# Reading the interface between a minibinder and a Streptomyces secreted protein

The target was a secreted protein from Streptomyces, possibly just one domain of it.

Target sequence: MHITTPGAGRRRRTALAAAVGALLAGTVLASPARAAATATTCGMREGITMRDSVGNVFGRALYCDNLPSDVYARAAFDAPVTGWLVLSPSWFTCYTNGPKDTQGNTVWYYTQGDQVGEMPRIKAWGTVPAEVVQVPAGAAHPYPADLPRCPWY

Starting design, a 70-residue minibinder: MKFKILKEILSQYKKGKNIVELKGFKYYLYEDKKTGRVYLSIFFYNIKSGSLKSVKFVFKNLEELEKFIE

Here is the predicted structure of the unmutated complex.
Amino acid sequence: MHITTPGAGRRRRTALAAAVGALLAGTVLASPARAAATATTCGMREGITMRDSVGNVFGRALYCDNLPSDVYARAAFDAPVTGWLVLSPSWFTCYTNGPKDTQGNTVWYYTQGDQVGEMPRIKAWGTVPAEVVQVPAGAAHPYPADLPRCPWY
Amino acid sequence: MKFKILKEILSQYKKGKNIVELKGFKYYLYEDKKTGRVYLSIFFYNIKSGSLKSVKFVFKNLEELEKFIE
């Protein structure tokens, strides 16, 4: 077995599998148990330009930590998986509604996954259920309240 | 289910495969017998950055990973 792991810089800082620093290429420490260690301030960011695979342009988006997730072509768990969101934090441009996640939320956030799955021309754009986005404790979805609804819905 | 590909990775792990290649990328699942912790390393092409990236997830034990899949 040839391990092409991220460079040897994957450090085990402590018993909790502390962040892998250098990670080659890697930049991301993503751990369900470690997500809180270095939380990003979750909030809207202005002055950006993101273009999805069908020409929608977004000048602002929520920037927020996230759990790893499938990215769905529609806000539905049975939709094709266009890609995978594996890095954190990520950008979330708008919201829509779909079936409830495990926390009872019907809000789904639009984003681009990090890795391409089905429907490659979509380039991993799709939605993730609200529980994937690590909004501030006690905050309501959609977060923030002024995040726009996705224009195609 | 938040991360369905992990279900396939776990299934292969239970059949004795620590390394799963799926969609052109590699997934490593490893259990540290001393601590019971489970590590999932993912190597993938990040379409946003245009480069190969890796990330590691840590679970307290296999049960916690299974709950995460739900």
């Amino acid at each position: 077995m040839h391990i092409t792991t991220p460079g040897a810089g994957r450090r085990r800082r402590t018993a909790l599998a502390a962040a892998v620093g250098a990670l080659l290429a890697g930049t991301v420490l993503a751990s369900p148990a470690r997500a809180a260690a270095t939380a990003t301030t979750c909030g809207m960011r202005e002055g950006i330009t993101m273009r999805d695979s069908v020409g929608n342009v977004f000048g602002r988006a929520l920037y927020c930590d996230n759990l790893p997730s499938d990215v769905y072509a529609r806000a539905a768990f049975d939709a094709p998986v266009t890609g995978w969101l594996v890095l954190s934090p990520s950008w979330f441009t708008c919201y829509t509604n779909g079936p409830k996640d495990t926390q009872g939320n019907t809000v789904w956030y639009y984003t681009q996954g990090d890795q391409v799955g089905e429907m490659p021309r979509i380039k991993a754009w799709g939605t993730v259920p609200a529980e994937v986005v690590q909004v501030p404790a006690g905050a309501a979805h959609p977060y923030p309240a002024d995040l726009p609804r996705c224009p195609w819905y | 289910m938040k991360f369905k590909i992990l279900k396939e990775i776990l299934s292969q792990y239970k059949k004795g495969k620590n390394i799963v290649e799926l969609k052109g990328f590699k997934y490593y699942l490893y259990e540290d017998k001393k601590t019971g912790r489970v590590y999932l390393s993912i190597f993938f092409y990040n379409i946003k950055s245009g480069s190969l990236k890796s990330v590691k997830f840590v679970f307290k034990n296999l049960e916690e990973l299974e709950k995460f899949i739900e």

The binder's first five residues lay along the target's Pro68 to Tyr72 stretch and reached target Trp84 and Val132. Binder Phe25, Tyr27, Phe44, Ile47 and Lys48 met the target strand around Asp114 and Gln115, while the binder's fourth strand lay near target Val28.

Nothing was tested at the bench; all structures and effects on binding are computed predictions. Each mutant carried substitutions in the binder and was compared with the template, the best design up to that point.

## 1. Lys23 to Ile, Ile47 to Ser

Both residues sat in loops. Lys23 rested on target Trp84, while Ile47 paired its backbone with target Asp114 and touched Val116 and Lys123. The mutant scored far below the template and had no reliable pose. Serine may be too small to cover Val116, though Ile23 could also be responsible.

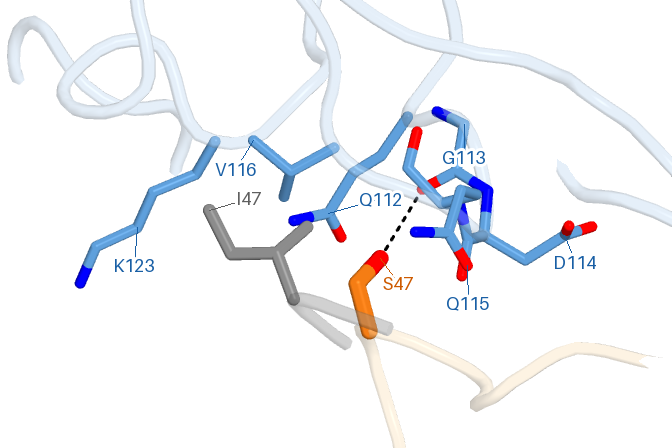
Ile47 to Ser near target Asp114, Val116 and Lys123, with the old side chain gray, the new one orange and target residues blue. These views use one predicted model apiece and draw its polar contacts as dashes; the discussion ignores those that don't recur across predictions.

## 2. Met1 to Arg, Phe57 to Pro

Met1 made a backbone hydrogen bond to target Tyr72, and Phe57, in the fourth strand, lay against target Ala30 and Pro68. This mutant was expected to be a much weaker binder, and its placement was uncertain. Proline lacks a backbone NH and may have disrupted the strand.

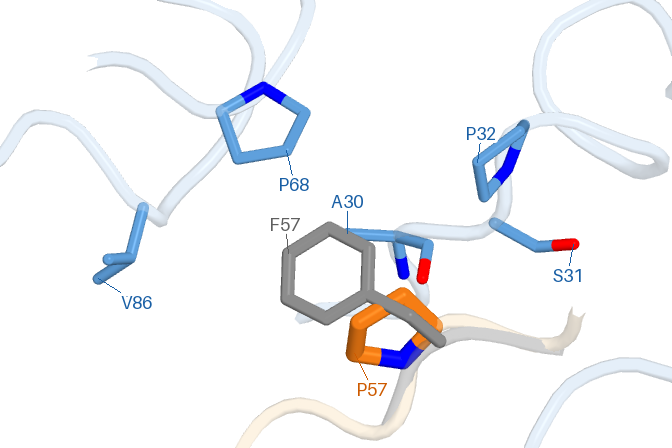
Phe57 to Pro, overlaid on the template's pose, near target Ala30 and Pro68.

## 3. Lys26 to Asp, Ile47 to Asn

Lys26, in the second strand, had no lasting target contact, whereas Ile47 touched target Asp114, Val116 and Lys123. By the score the mutant was far inferior, and no clear binding mode emerged. Polar asparagine may suit that partly greasy patch poorly, and aspartate is also a poor strand former.

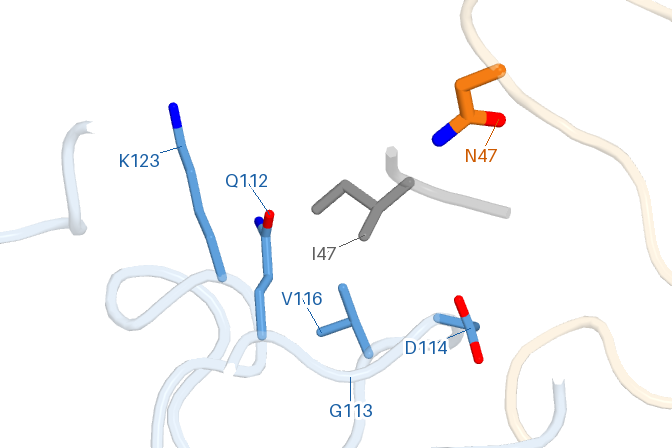
Ile47 to Asn, overlaid on the template's pose, near target Asp114, Val116 and Lys123.

## 4. Ile5 to Pro, Asn46 to Leu

Ile5, in the first helix, leaned on target Trp84. Asn46, in the third strand, grazed target Leu87 and Asp114. The pair scored far lower and could not be placed with confidence. Proline may have distorted the helix, and leucine would make a poor neighbor for a carboxylate.

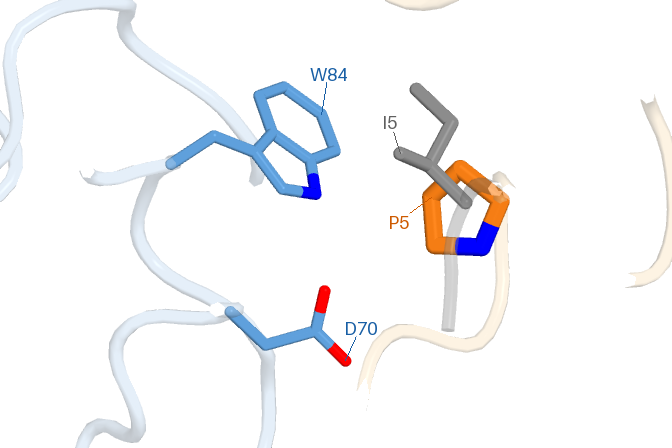
Ile5 to Pro, overlaid on the template's pose, near target Asp70 and Trp84.

## 5. Tyr27 to Arg, Glu70 to Tyr

Tyr27, in the second strand, hydrogen-bonded to target Gln115, while the binder's terminal Glu70 had no steady partner. A weaker binder was predicted, with no dependable pose. Exchanging an aromatic ring for a flexible, charged chain may have loosened the binder's packing.

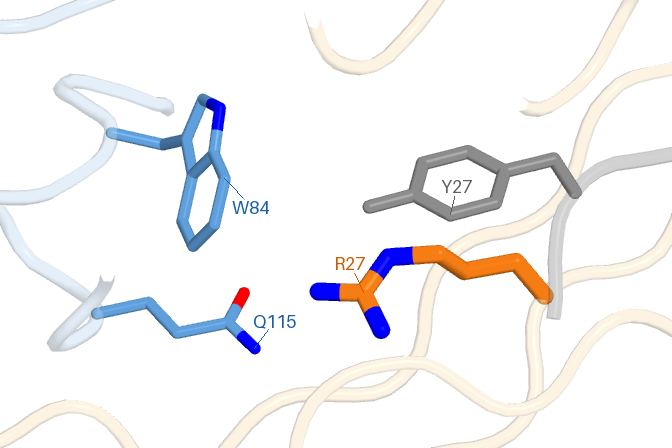
Tyr27 to Arg, with target Trp84 and Gln115.

## 6. Tyr27 to Phe, Phe43 to Tyr

Tyr27 supplied the hydrogen bond to target Gln115, and Phe43, in the third strand, had no regular target contact. The mutant scored far above the template and replaced it.

Phe27 lost steady contact with the target, so that bond was evidently dispensable, and Tyr43 only brushed target Leu23. The pose shifted, bringing binder Lys2 against target Ser69 and binder Ile47 against target Gln112. Better seating may have helped, but neither substitution can be credited alone.

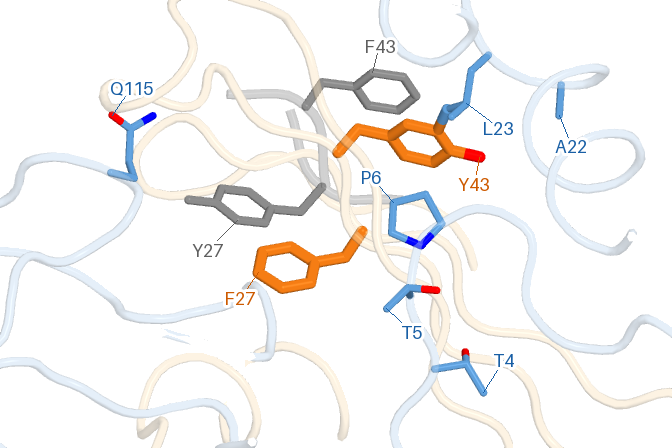
Phe43 to Tyr and Tyr27 to Phe, with target residues including Leu23 and Gln115.

## 7. Lys2 to Arg, Phe25 to Leu

Lys2, in the opening loop, touched target Leu67, Ser69, Glu131 and Val132 and paired its backbone with Asp70. Phe25, in the second strand, covered target Trp84, Val86 and Gln115. The mutant scored about level with the template, which was retained.

Arg2 kept the backbone pairing but left Glu131, and Leu25 kept Trp84 and Gln115 but lost Val86. Both preserved the old chemical character, which probably explains the tolerance.

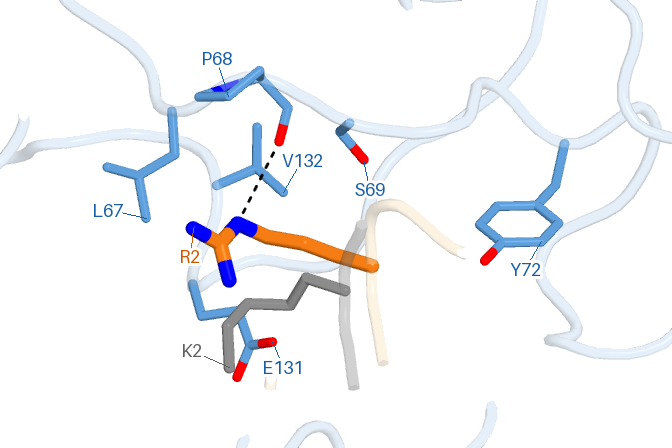
Lys2 to Arg, with target Leu67, Ser69, Glu131 and Val132.

## 8. Lys2 to Glu, Ile5 to Ala

Lys2 lay beside target Glu131 and Asp70, and Ile5 against target Trp84. This combination was far inferior by the score, and its pose was unresolved. Glutamate would bring negative charge to an acidic patch, while alanine would cover little of the tryptophan; either could account for the drop.

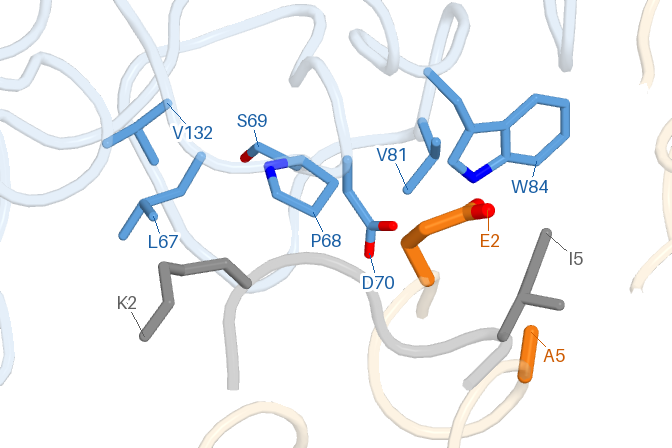
Lys2 to Glu and Ile5 to Ala, overlaid on the template's pose, near target Asp70, Trp84 and Val132.

## 9. Ser54 to Asn, Lys56 to Ala

In the fourth strand, Ser54 had no persistent contact and Lys56 just reached target Thr4. The mutant was expected to bind much more weakly. Asn54 now grazed Thr4 and Ala56 made no steady contact, while a shift in pose drew binder Phe3 off target Val86. These small contact changes do not explain so large a fall.

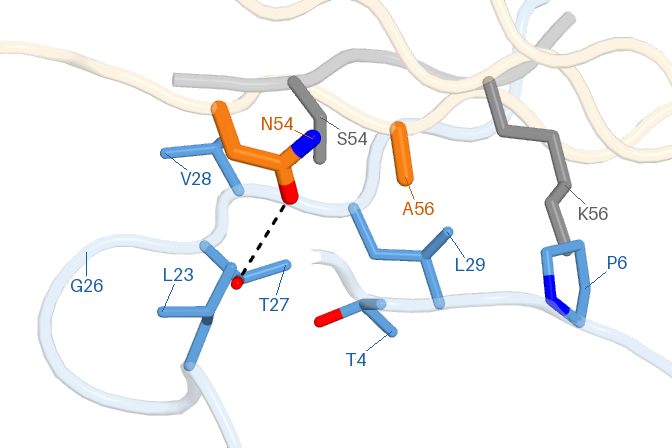
Ser54 to Asn and Lys56 to Ala, with target Thr4, Pro6 and Val28.

## 10. Lys2 to Arg, Ile5 to Trp

Lys2 sat among target Ser69, Glu131 and Val132, and Ile5 touched target Trp84. The mutant scored far below the template. Yet Arg2 formed a salt bridge with Glu131, and Trp5 still met Trp84, so the contacts offer no explanation. Since Arg2 was tolerated in mutant 7, suspicion falls on the bulk of Trp5.

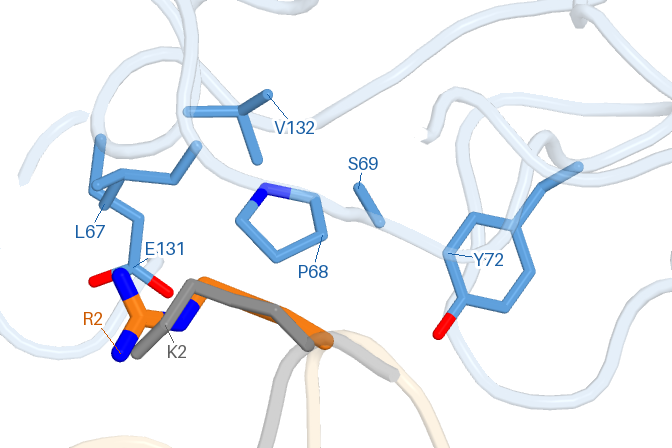
Lys2 to Arg, with target Ser69, Glu131 and Val132.

## 11. Ile5 to Leu, Phe57 to Tyr

Ile5 rested on target Trp84, and Phe57 now lay against target Ile3 and Pro68. The mutant was superior by the score and became the template.

Leu5 kept the Trp84 contact, while Tyr57 moved to target Val28. In the shifted pose, binder Lys4 hydrogen-bonded to target Tyr72 and binder Val55 met target Val86. Leucine matches isoleucine in size and favors helices more, which may have helped, though its effect was not isolated.

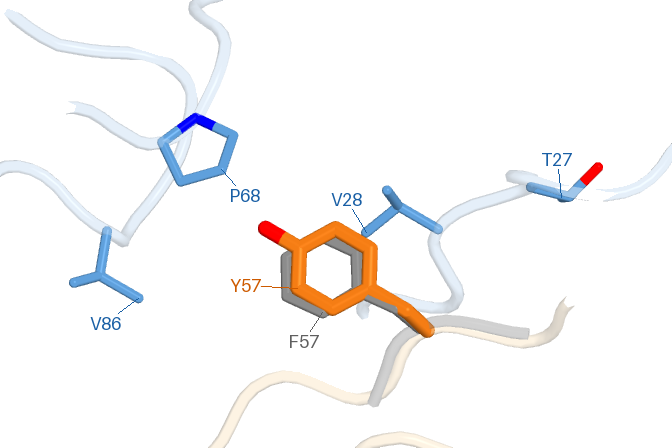
Phe57 to Tyr, with the old binder overlaid on the new pose, near target Val28, Pro68 and Val86.

## 12. Met1 to Gly, Ser49 to Val

Neither loop residue had a steady target contact in the template. The mutant was expected to be a stronger binder, and both substitutions were carried forward.

The new residues also lacked steady contacts, so the effect was presumably indirect. As the pose shifted, the backbones of binder Lys23 and Tyr45 hydrogen-bonded to target Gln115, and binder Phe44 settled against it. Binder Ile47 gave up its packing on target Gln112 and Asp114.

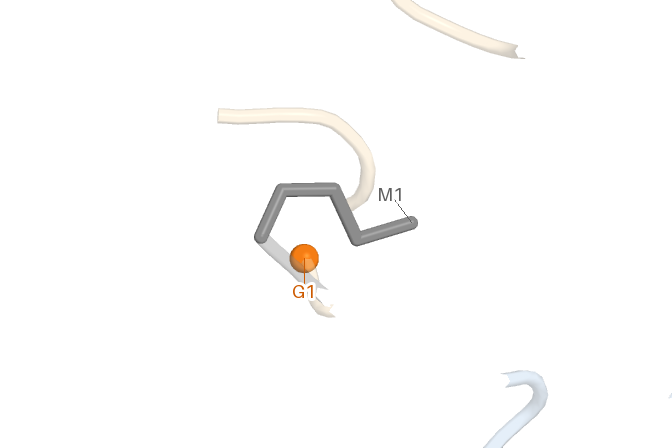
Met1 to Gly, with the old binder overlaid on the new pose and no target residue close enough to draw.

## 13. Lys4 to Arg, Asn46 to Ser

Lys4, in the first helix, touched target Asp70 and bonded to it through the backbone. Asn46 lay against target Asp114. The score was essentially unchanged, and the template stayed. Arg4 kept the backbone bond but lost the packing, while Ser46 added a hydrogen bond to Asp114. A small polar residue seems to suit position 46.

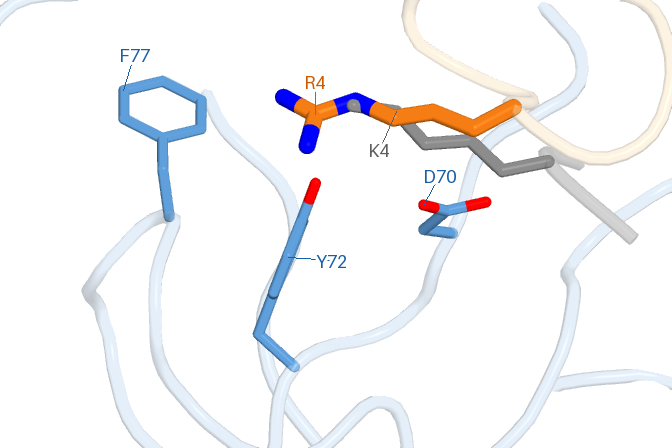
Lys4 to Arg, with target Asp70, Tyr72 and Phe77.

## 14. Phe25 to Asn, Ile47 to Tyr

Phe25 spanned target Trp84, Val86 and Gln115, and Ile47 lay on target Val116 and Lys123. The prediction was a far weaker binder with no trustworthy pose. Asparagine would remove hydrophobic cover, and tyrosine may be too large where a compact, branched side chain had fitted.

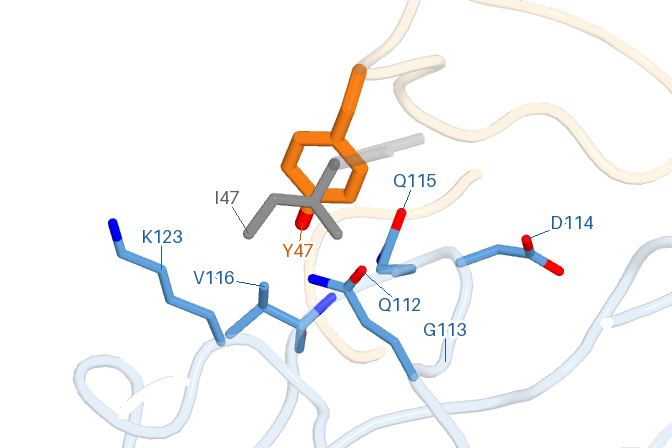
Ile47 to Tyr, overlaid on the template's pose, near target Asp114, Val116 and Lys123.

## 15. Lys2 to Gln, Ile42 to Val

Lys2 now formed a salt bridge with target Glu131, and Ile42, in the third strand, skimmed target Val86. The mutant was comparable by the score and was not adopted. Gln2 hydrogen-bonded to Glu131 and kept the backbone pairing with target Asp70, while Val42 lost contact. A positive charge at position 2 therefore appears optional.

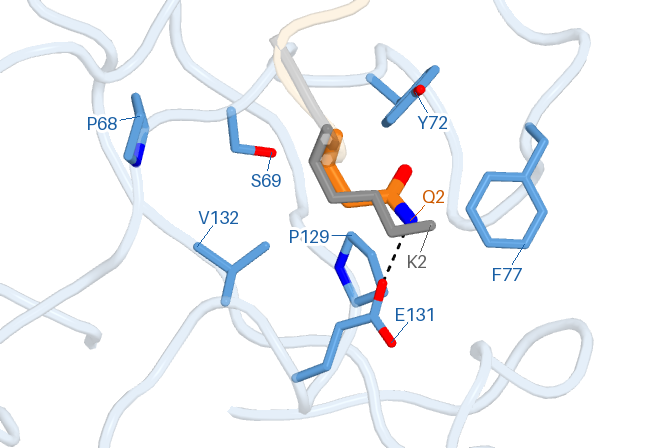
Lys2 to Gln, with target Ser69, Pro129, Glu131 and Val132.

## 16. Phe25 to Gly, Tyr45 to Leu

Phe25 covered target Trp84, Val86 and Gln115, and Tyr45, in the third strand, bonded to Gln115 through its backbone. The mutant scored far lower. Gly25 only grazed Gln115, Leu45 lost the backbone bond, and binder Gly24 lost its own bond to Gln115. Removing the ring probably left a cavity and loosened this network, although Leu45 may have contributed.

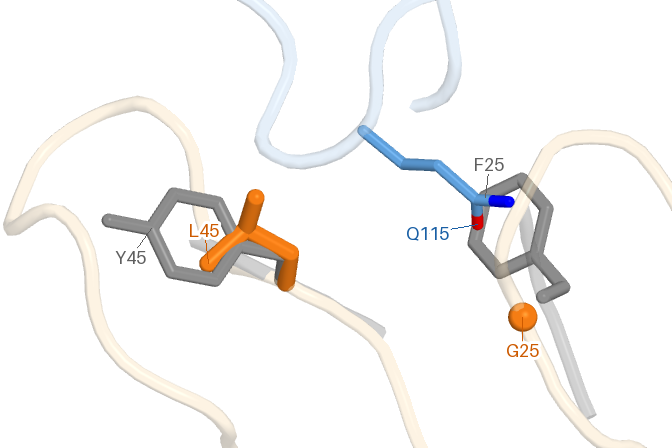
Phe25 to Gly and Tyr45 to Leu, with the old binder overlaid on the new pose, near target Gln115.

## 17. Phe3 to Tyr, Asn46 to Val

Phe3, in the opening loop, nestled among target Pro68, Ser69 and Trp84, and Asn46 touched target Asp114. By the score this mutant was far inferior, and its position on the target was undetermined. The added hydroxyl may not fit that pocket, and valine, like leucine earlier, would put a nonpolar group beside Asp114.

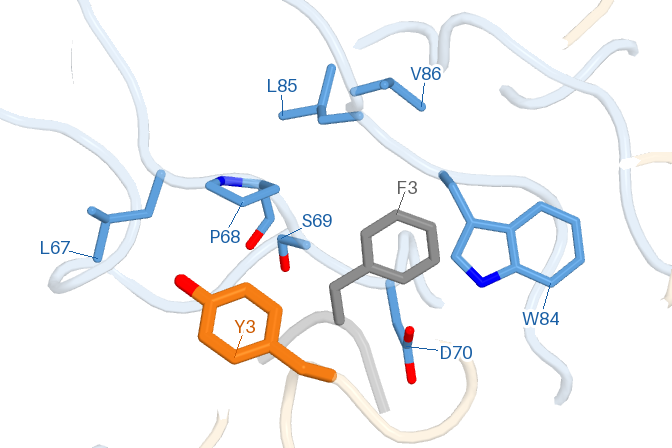
Phe3 to Tyr, overlaid on the template's pose, near target Pro68, Ser69 and Trp84.

## What the target wants from a binder

Mutant 12 was the best design overall, scoring far above the start with a confidently modelled interface. It carried Met1 to Gly, Ile5 to Leu, Tyr27 to Phe, Phe43 to Tyr, Ser49 to Val and Phe57 to Tyr.

Final sequence: GKFKLLKEILSQYKKGKNIVELKGFKFYLYEDKKTGRVYLSIYFYNIKVGSLKSVKYVFKNLEELEKFIE

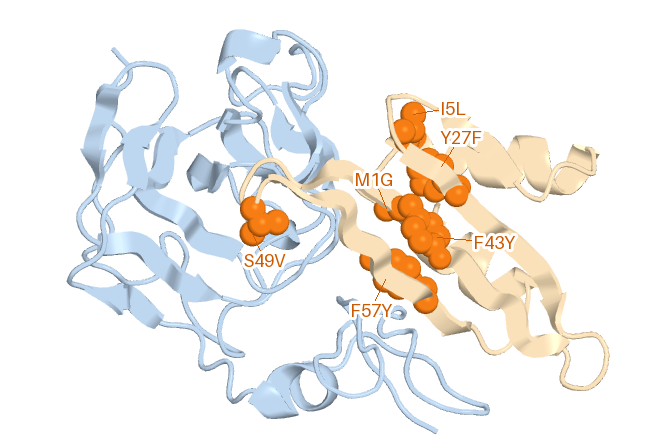
The whole final complex, with the target pale blue, the binder pale orange and side chains that differ from the start as orange spheres.

Because substitutions came in pairs, preferences at single positions remain inferences. The predictions favor hydrophobic cover over target Pro68, Trp84 and Val86: phenylalanine at binder positions 3 and 44, a medium aliphatic residue at 5, and phenylalanine or leucine at 25. Away from the main contacts, they favor keeping rings at binder positions 27, 43 and 57.

They also favor backbone hydrogen bonds from binder positions 2 and 4 to target Asp70, from 23, 24 and 45 to target Gln115, and from 47 to target Asp114. Binder position 2 accepted lysine, arginine or glutamine near target Glu131. Around target Asp114, the favored binder arrangement was a small polar residue at 46, isoleucine at 47 and a salt-bridging Lys48.

The predictions argue against proline in the binder's helix or strands, negative charge at 2, tyrosine at 3, very small or bulky residues at 5, tiny or polar residues at 25, nonpolar residues at 46, and serine, asparagine or tyrosine at 47.